Q: The target is a SnoaL-like domain-containing protein, with this sequence: MDTKTLIATYFEAFNAGQTDRMLDLLHDEVEHHVNEGQIRKGKDLFARFNAHMTECYRENLTDMVIFANEAGDRAAAEFVVNGTYLSTDEGLPPANGQTYRLPAGSFFTIRDGKISRVTTYYNLADWMRQVAG

The starting binder is a nanobody, numbered sequentially along its chain: QVQLQESGGGLVQPGGSLRLSCAASGSFFGFGAIGWYRQTPGNQRELVATIYLLDITKYADSLKGRFTISRENAENTVYLQMNSLKPEDTAIYYCKYSGPFRRGSPDSYWGQGTQVTVSS

Folding the sequences together gives this model.
């Protein structure tokens, strides 16, 4: 599977709520670099993060553009997160069903045909203003 | 890790005012929420007020209007201004740091507490 197809499949699985498909695309040693957070290593921590996000948020990604380098070991994606804040994420303002639209970017490394790093960036202050009504 | 130190407690008459301070230090202070909680003997700690990133605030419904939480720019200090104090406000007041899970800081931290006594 070429790199752009791998990344597209990963995001299709995200939008379909298919966590097992997402995990199957990850390297066992995957690193998850969350926005302004600590690095998390391995599929178990990735799955726990995804479960937490699914509890607190419902998100659909649109306007996706995927890039890959010639060697196919690096990729990037630019997209928009369209979300609803369902359950309070501790340390952030209370949830009451607020909707938000958030431009975001993700960066990837690929090893042995699997995603070995997912790094995600977005403007947290922008999100805070949208949900803190 | 985050370290929290409360100050500003004391004895005050009903109708009086106090200002509590929570000085915070640590590698991730600016990412989470700082909240004030209070505890009376024999009871669990209850939320008083919380301040979030961008100085967004939330208060316990029964205390809204009498208590104000704030943070000074360029300071690692959160304040609780308590006005129109009543004997039922007598408690140990604790500050708490809550790091959001999505930012990779799932742990919370408590200060040692400061006593507020409102004597009739």
């Amino acid at each position: 599977m070429d790199t752009k197809t791998l990344i597209a499949t990963y995001f299709e699985a995200f939008n379909a709520g298919q966590t097992d498909r997402m995990l199957d695309l990850l390297h066992d040693e995957v690193e998850h670099h969350v926005n302004e957070g600590q690095i998390r290593k391995g599929k178990d921590l990735f799955a726990r993060f995804n479960a937490h996000m699914t509890e607190c948020y419902r998100e659909n990604l649109t306007d996706m553009v995927i890039f890959a380098n010639e060697a196919g070991d690096r990729a990037a994606a630019e997209f928009v997160v369209n979300g609803t804040y369902l359950s309070t994420d501790e340390g952030l303002p209370p949830a009451n069903g607020q909707t938000y639209r958030l431009p975001a970017g993700s960066f990837f490394t690929i090893r042995d045909g699997k995603i070995s790093r997912v790094t995600t960036y977005y403007n947290l202050a922008d999100w805070m203003r949208q949900v803190a009504g | 890790q985050v370290q929290l130190q409360e100050s500003g407690g004391g004895l005050v008459q009903p109708g009086g005012s106090l200002r509590l301070s929570c000085a915070a230090s640590g590698s991730f202070f600016g990412f989470g929420a700082i909240g004030w909680y209070r505890q009376t003997p024999g009871n669990q700690r209850e939320l008083v007020a919380t301040i979030y990133l961008l100085d967004i605030t939330k208060y316990a419904d029964s205390l809204k209007g009498r208590f104000t939480i704030s943070r000074e720019n360029a300071e690692n200090t959160v304040y609780l201004q308590m006005n129109s104090l009543k004997p039922e406000d007598t408690a140990i007041y604790y500050c708490k740091y809550s790091g959001p899970f999505r930012r990779g800081s799932p742990d919370s931290y408590w200060g040692q507490g400061t006593q507020v006594t409102v004597s009739s």

Where do they meet?

A: The binder's CDR2 rests on the target's Gly91 to Pro94 loop and a helix carrying Leu124, Ala125, Met128 and Ala132. CDR3 reaches target Arg40, Phe49, His52, Tyr57, Glu90 and Tyr122, while CDR1 touches target Glu36 and Gly91. All structures and binding changes here are computed predictions, not measurements.

Q: The first round substitutes Gly99 to Ser in CDR3, where the glycine grazes target Glu90. What is the effect on affinity?

A: Predicted affinity increases, and this variant becomes the incumbent. Serine also just grazes that glutamate, so contacts don't explain the gain.

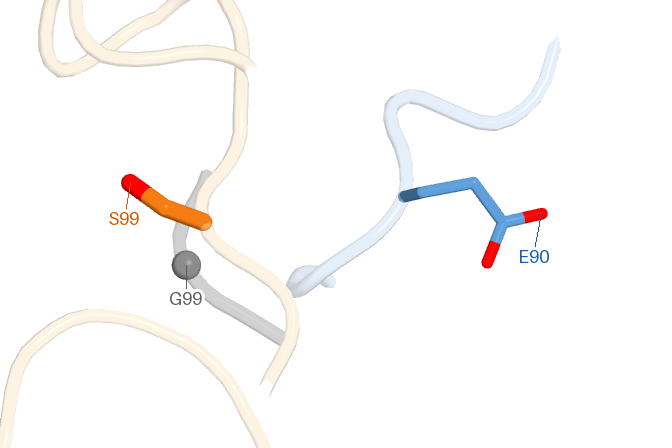
Gly99 to Ser beside target Glu90, with the old side chain gray, the new one orange and target residues blue. These views use one predicted model apiece and draw its polar contacts as dashes; only those that persist from model to model count as bonds in the text.

Q: Binder Pro100 packs against target Asp89, Gly91 and Leu92, and Arg103 skims target Val34, Glu36, Gly37 and Gln38. If we make Pro100 to Lys and Arg103 to His, do we lose affinity?

A: Yes, predicted affinity falls sharply, and the binder cannot be placed reliably. Proline's rigid ring may shape CDR3, but either substitution could be responsible.

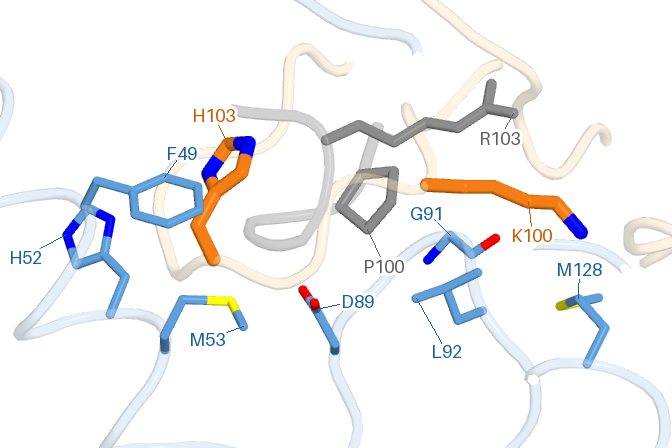
Pro100 to Lys and Arg103 to His, overlaid on the earlier pose near target His52, Asp89 and Leu92.

Q: In CDR2, Leu54 lies against target Ala125. Would Leu54 to Gly, with Arg103 to Phe in CDR3, be a gain or a loss?

A: A large predicted loss, leaving no dependable pose. Glycine removes a hydrophobic side chain from the target helix, which may matter, though this pair alone cannot assign blame.

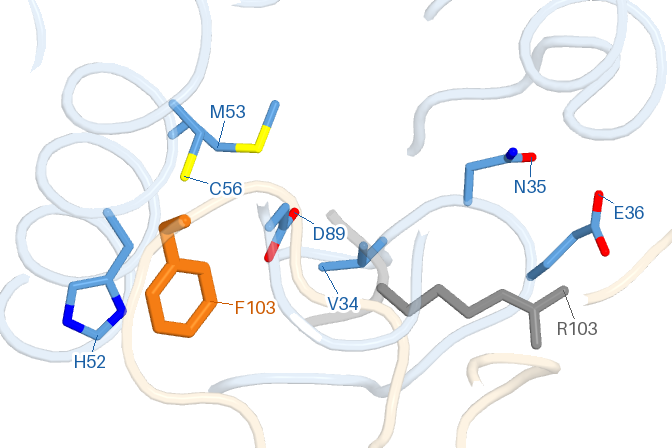
Arg103 to Phe, overlaid on the earlier pose near target Val34, Glu36 and His52.

Q: Ala33 in CDR1 sits against target Gly91. Is a variant with Ala33 to Ser and Arg103 to Phe stronger or weaker than the incumbent?

A: Stronger in the prediction, and both are kept. Ser33 holds the same contact, while Phe103 packs against target Glu36 and Leu124, plausibly burying more surface than arginine. Neither is isolated, but Gly54 now looks the likelier cause of the previous loss.

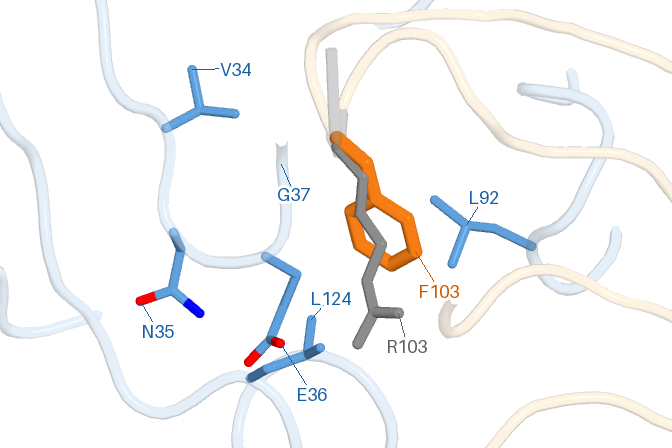
Arg103 to Phe among target Val34, Glu36 and Leu124.

Q: Binder Phe28 brushes target Gln38. Binder Arg102 lies against target Met53, Tyr57, Leu92 and Trp127, salt-bridges Glu59, and hydrogen-bonds to Tyr122 and, through backbone, Asp89. Is binding better with Phe28 to Ile and Arg102 to Tyr?

A: No, it is predicted to be far worse. Ile28 finds no lasting contact. Tyr102 still bonds to target Tyr122 but packs toward Val34 and Phe49, without the salt bridge. Losing arginine's reach and charge is the likely cost.

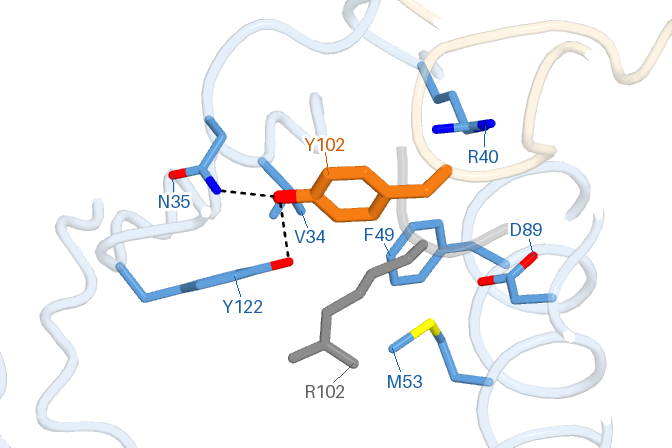
Arg102 to Tyr among target Val34, Phe49 and Tyr122.

Q: Binder Phe101 packs against target His52, Cys56 and Asp89, with a backbone hydrogen bond to the last. What do Phe101 to Asn and Arg102 to Ser do to affinity?

A: Predicted affinity decreases. Asn101 retains only target His52, and Ser102 only a hydrogen bond to target Asp89. These small polar residues probably leave the site underfilled.

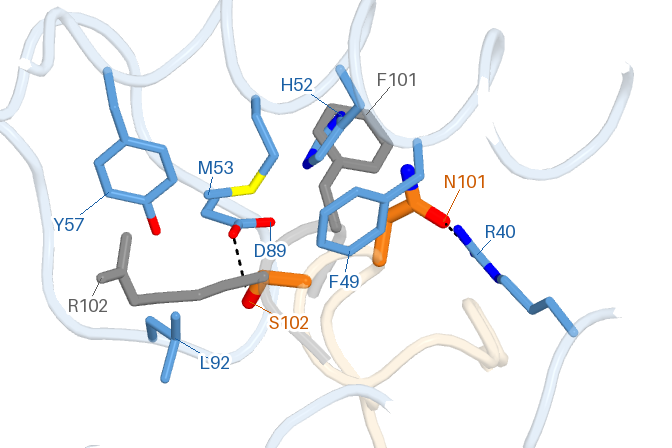
Phe101 to Asn and Arg102 to Ser near target His52, Tyr57 and Asp89.

Q: Binder Ser98 rests on target Glu90, which Ser99 grazes. Do Ser98 to Ala and Ser99 to Arg cost us affinity?

A: No, we are predicted to gain it, and both join the incumbent. Ala98 still rests on target Glu90, while Arg99 is long enough to hydrogen-bond to target Glu36's backbone. Binder Lys96 also regains a salt bridge to target Glu90, and binder Ser105 bonds to target Arg40. These links may together secure CDR3.

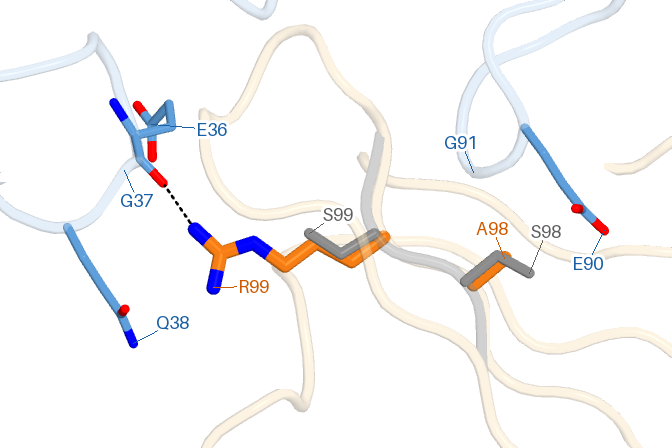
Ser98 to Ala and Ser99 to Arg near target Glu36 and Glu90.

Q: Binder Phe31 leans on target Glu36, and Ser105 has that bond to target Arg40. Would Phe31 to Leu with Ser105 to Glu be a gain or a loss?

A: Neither, by prediction, so the incumbent stays. Leu31 only brushes target Glu36, and Glu105 salt-bridges target Arg40. Trading one polar link for another may add little.

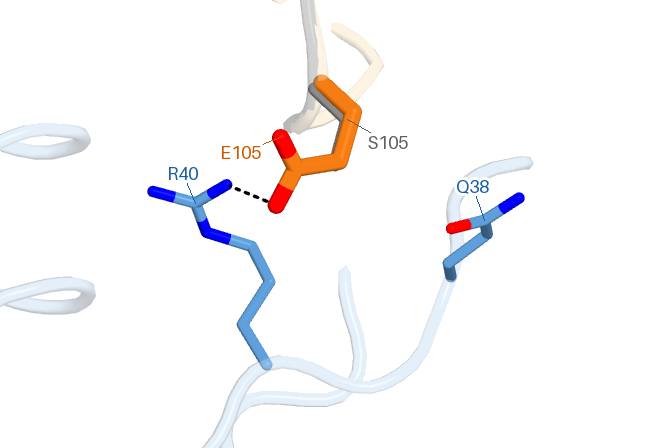
Ser105 to Glu beside target Gln38 and Arg40.

Q: Lys58 in CDR2 touches target Pro94 and bonds to target Ala132's backbone. Is Lys58 to Arg, with Phe31 to Leu, stronger or weaker?

A: It is modelled about on par, and is not kept. Arg58 preserves the hydrogen bond without the proline contact, and Leu31 packs on target Glu36. Either long, basic side chain seems to serve at 58.

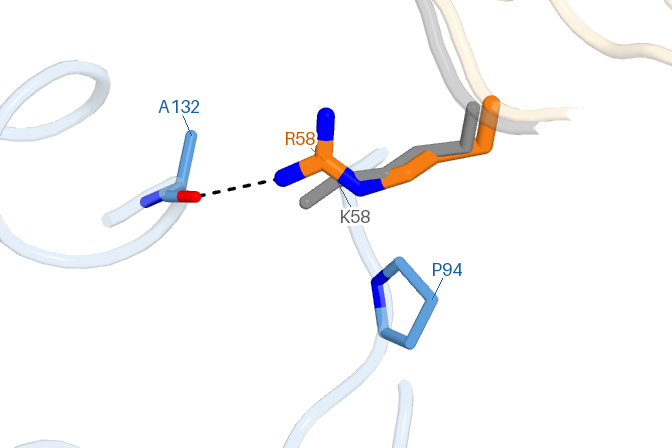
Lys58 to Arg near target Pro94 and Ala132.

Q: Does the binder do better with Phe31 to Leu and Arg99 to Ser, at two positions that contact target Glu36?

A: No, it is predicted to bind worse. Neither new residue holds that glutamate, and Ser99 merely skims target Glu90. Since Leu31 appears in two neutral variants, suspicion falls on losing the arginine.

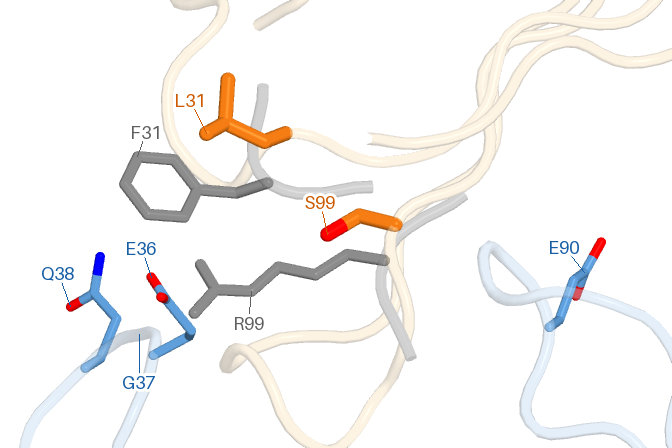
Phe31 to Leu and Arg99 to Ser near target Glu36 and Glu90.

Q: What is the effect of Phe31 to Leu alone, replacing the ring against target Glu36?

A: There is no discernible effect on predicted affinity, so Phe31 stays. Leucine makes only light contact, suggesting the ring is dispensable and the previous loss comes from removing Arg99.

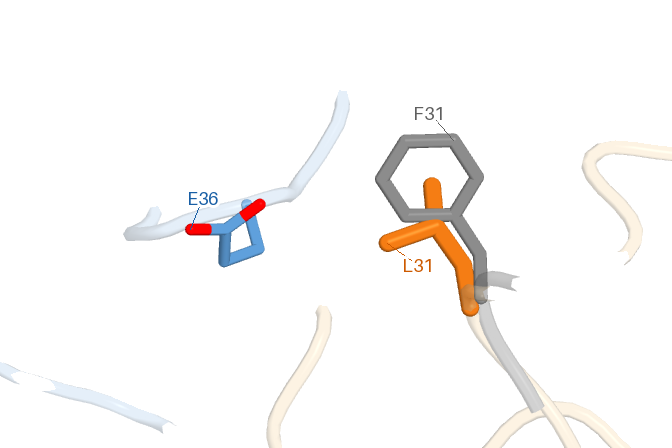
Phe31 to Leu beside target Glu36.

Q: Binder Gly104 makes a backbone hydrogen bond to target Arg40. If we make Gly104 to Glu, do we lose affinity?

A: Yes, predicted affinity drops steeply. Glu104 salt-bridges target Arg40, but the pose shifts, and binder Lys58, Ala98 and Pro100 all lose contacts. Accommodating a side chain here apparently costs more than the charge pair returns.

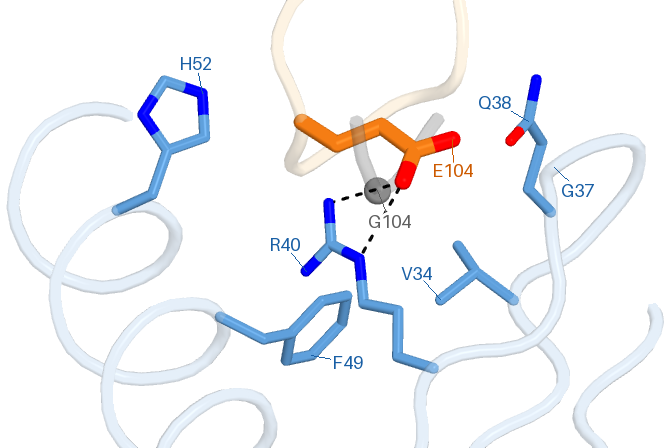
Gly104 to Glu near target Gln38, Arg40 and Phe49.

Q: At that same position by target Arg40, would Gly104 to Ala be a gain or a loss?

A: A predicted loss, though a smaller one. Ala104 keeps the backbone bond and touches target Gln38, but binder Phe101 moves from target Cys56 and Asp89 toward Arg40 and Arg48. Even a methyl group seems to reshape the loop, which may need glycine's backbone freedom.

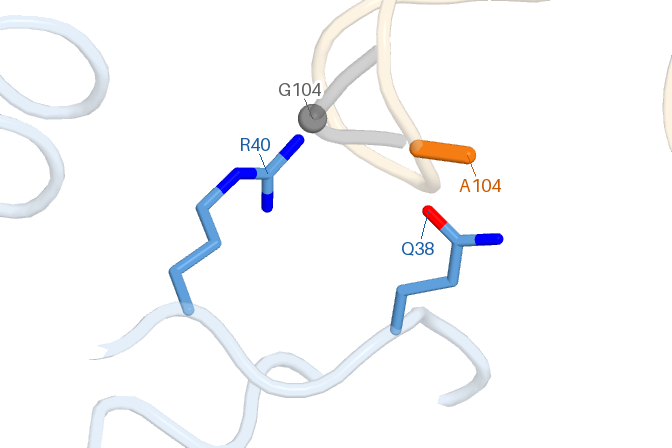
Gly104 to Ala near target Gln38 and Arg40, with the old binder overlaid on the new pose.

Q: Binder Lys96 pairs with target Glu90, and Arg102 with target Glu59 amid its other contacts. Is Lys96 to Arg with Arg102 to Ser stronger or weaker?

A: Weaker, as modelled. Arg96 keeps its salt bridge, whereas Ser102 holds only target Met53 and Asp89. Every variant lacking Arg102 fares worse, which points to that residue, although it is never changed alone.

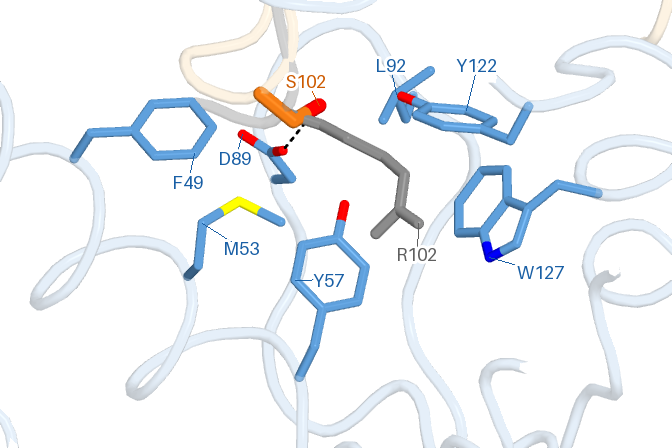
Arg102 to Ser among target Met53, Tyr57, Asp89 and Trp127.

Q: Binder Ser33 touches target Gly91, and Pro100 covers target Asp89, Gly91 and Leu92. Is binding better with Ser33 to Pro and Pro100 to His?

A: No, the prediction is far worse, with no trustworthy pose. That echoes the earlier variant lacking Pro100, though proline at 33 could also distort the backbone.

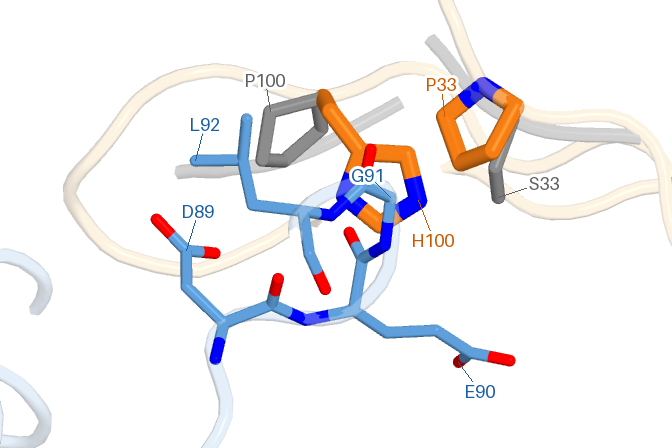
Ser33 to Pro and Pro100 to His, overlaid on the earlier pose near target Asp89, Gly91 and Leu92.

Q: Which design is best overall?

A: The incumbent from round seven, with Ser33, Ala98, Arg99 and Phe103. It is predicted to bind far better than the start, with a confidently modelled interface.

Its sequence is: QVQLQESGGGLVQPGGSLRLSCAASGSFFGFGSIGWYRQTPGNQRELVATIYLLDITKYADSLKGRFTISRENAENTVYLQMNSLKPEDTAIYYCKYARPFRFGSPDSYWGQGTQVTVSS

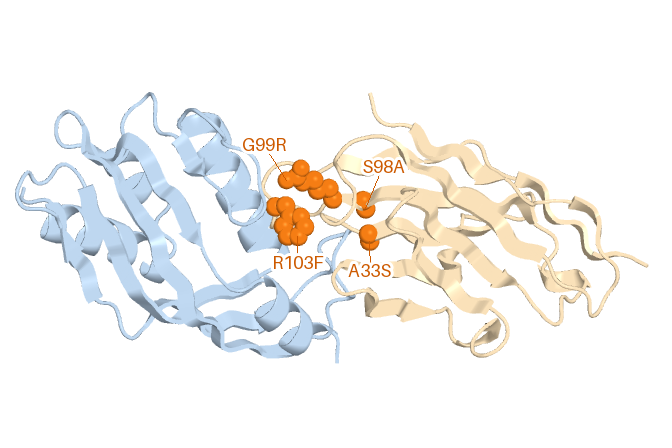
The final complex, with the target pale blue, the binder pale orange and side chains differing from the start as orange spheres.

Q: What does this target want from a binder?

A: The predictions favor a CDR3 that keeps its shape, with Pro100 against target Gly91 and Leu92, and Gly104 beside target Arg40. They favor long, basic side chains: Arg102 reaching target Glu59, Arg99 reaching target Glu36's backbone, and Lys96 by target Glu90. Aromatic rings suit binder positions 101, against target His52 and Cys56, and 103, against target Leu124. In CDR2, hydrophobic Leu53, Leu54 and Ile56 cover the helix around target Met128. Binder positions 31, 58 and 105 appear more forgiving.

The clearest changes to avoid are a side chain at binder position 104, even one forming a salt bridge, and serine in place of Arg99. Replacing Pro100 or Arg102, or shrinking Leu54 or Phe101, also looks unfavorable, though that evidence comes only from paired substitutions.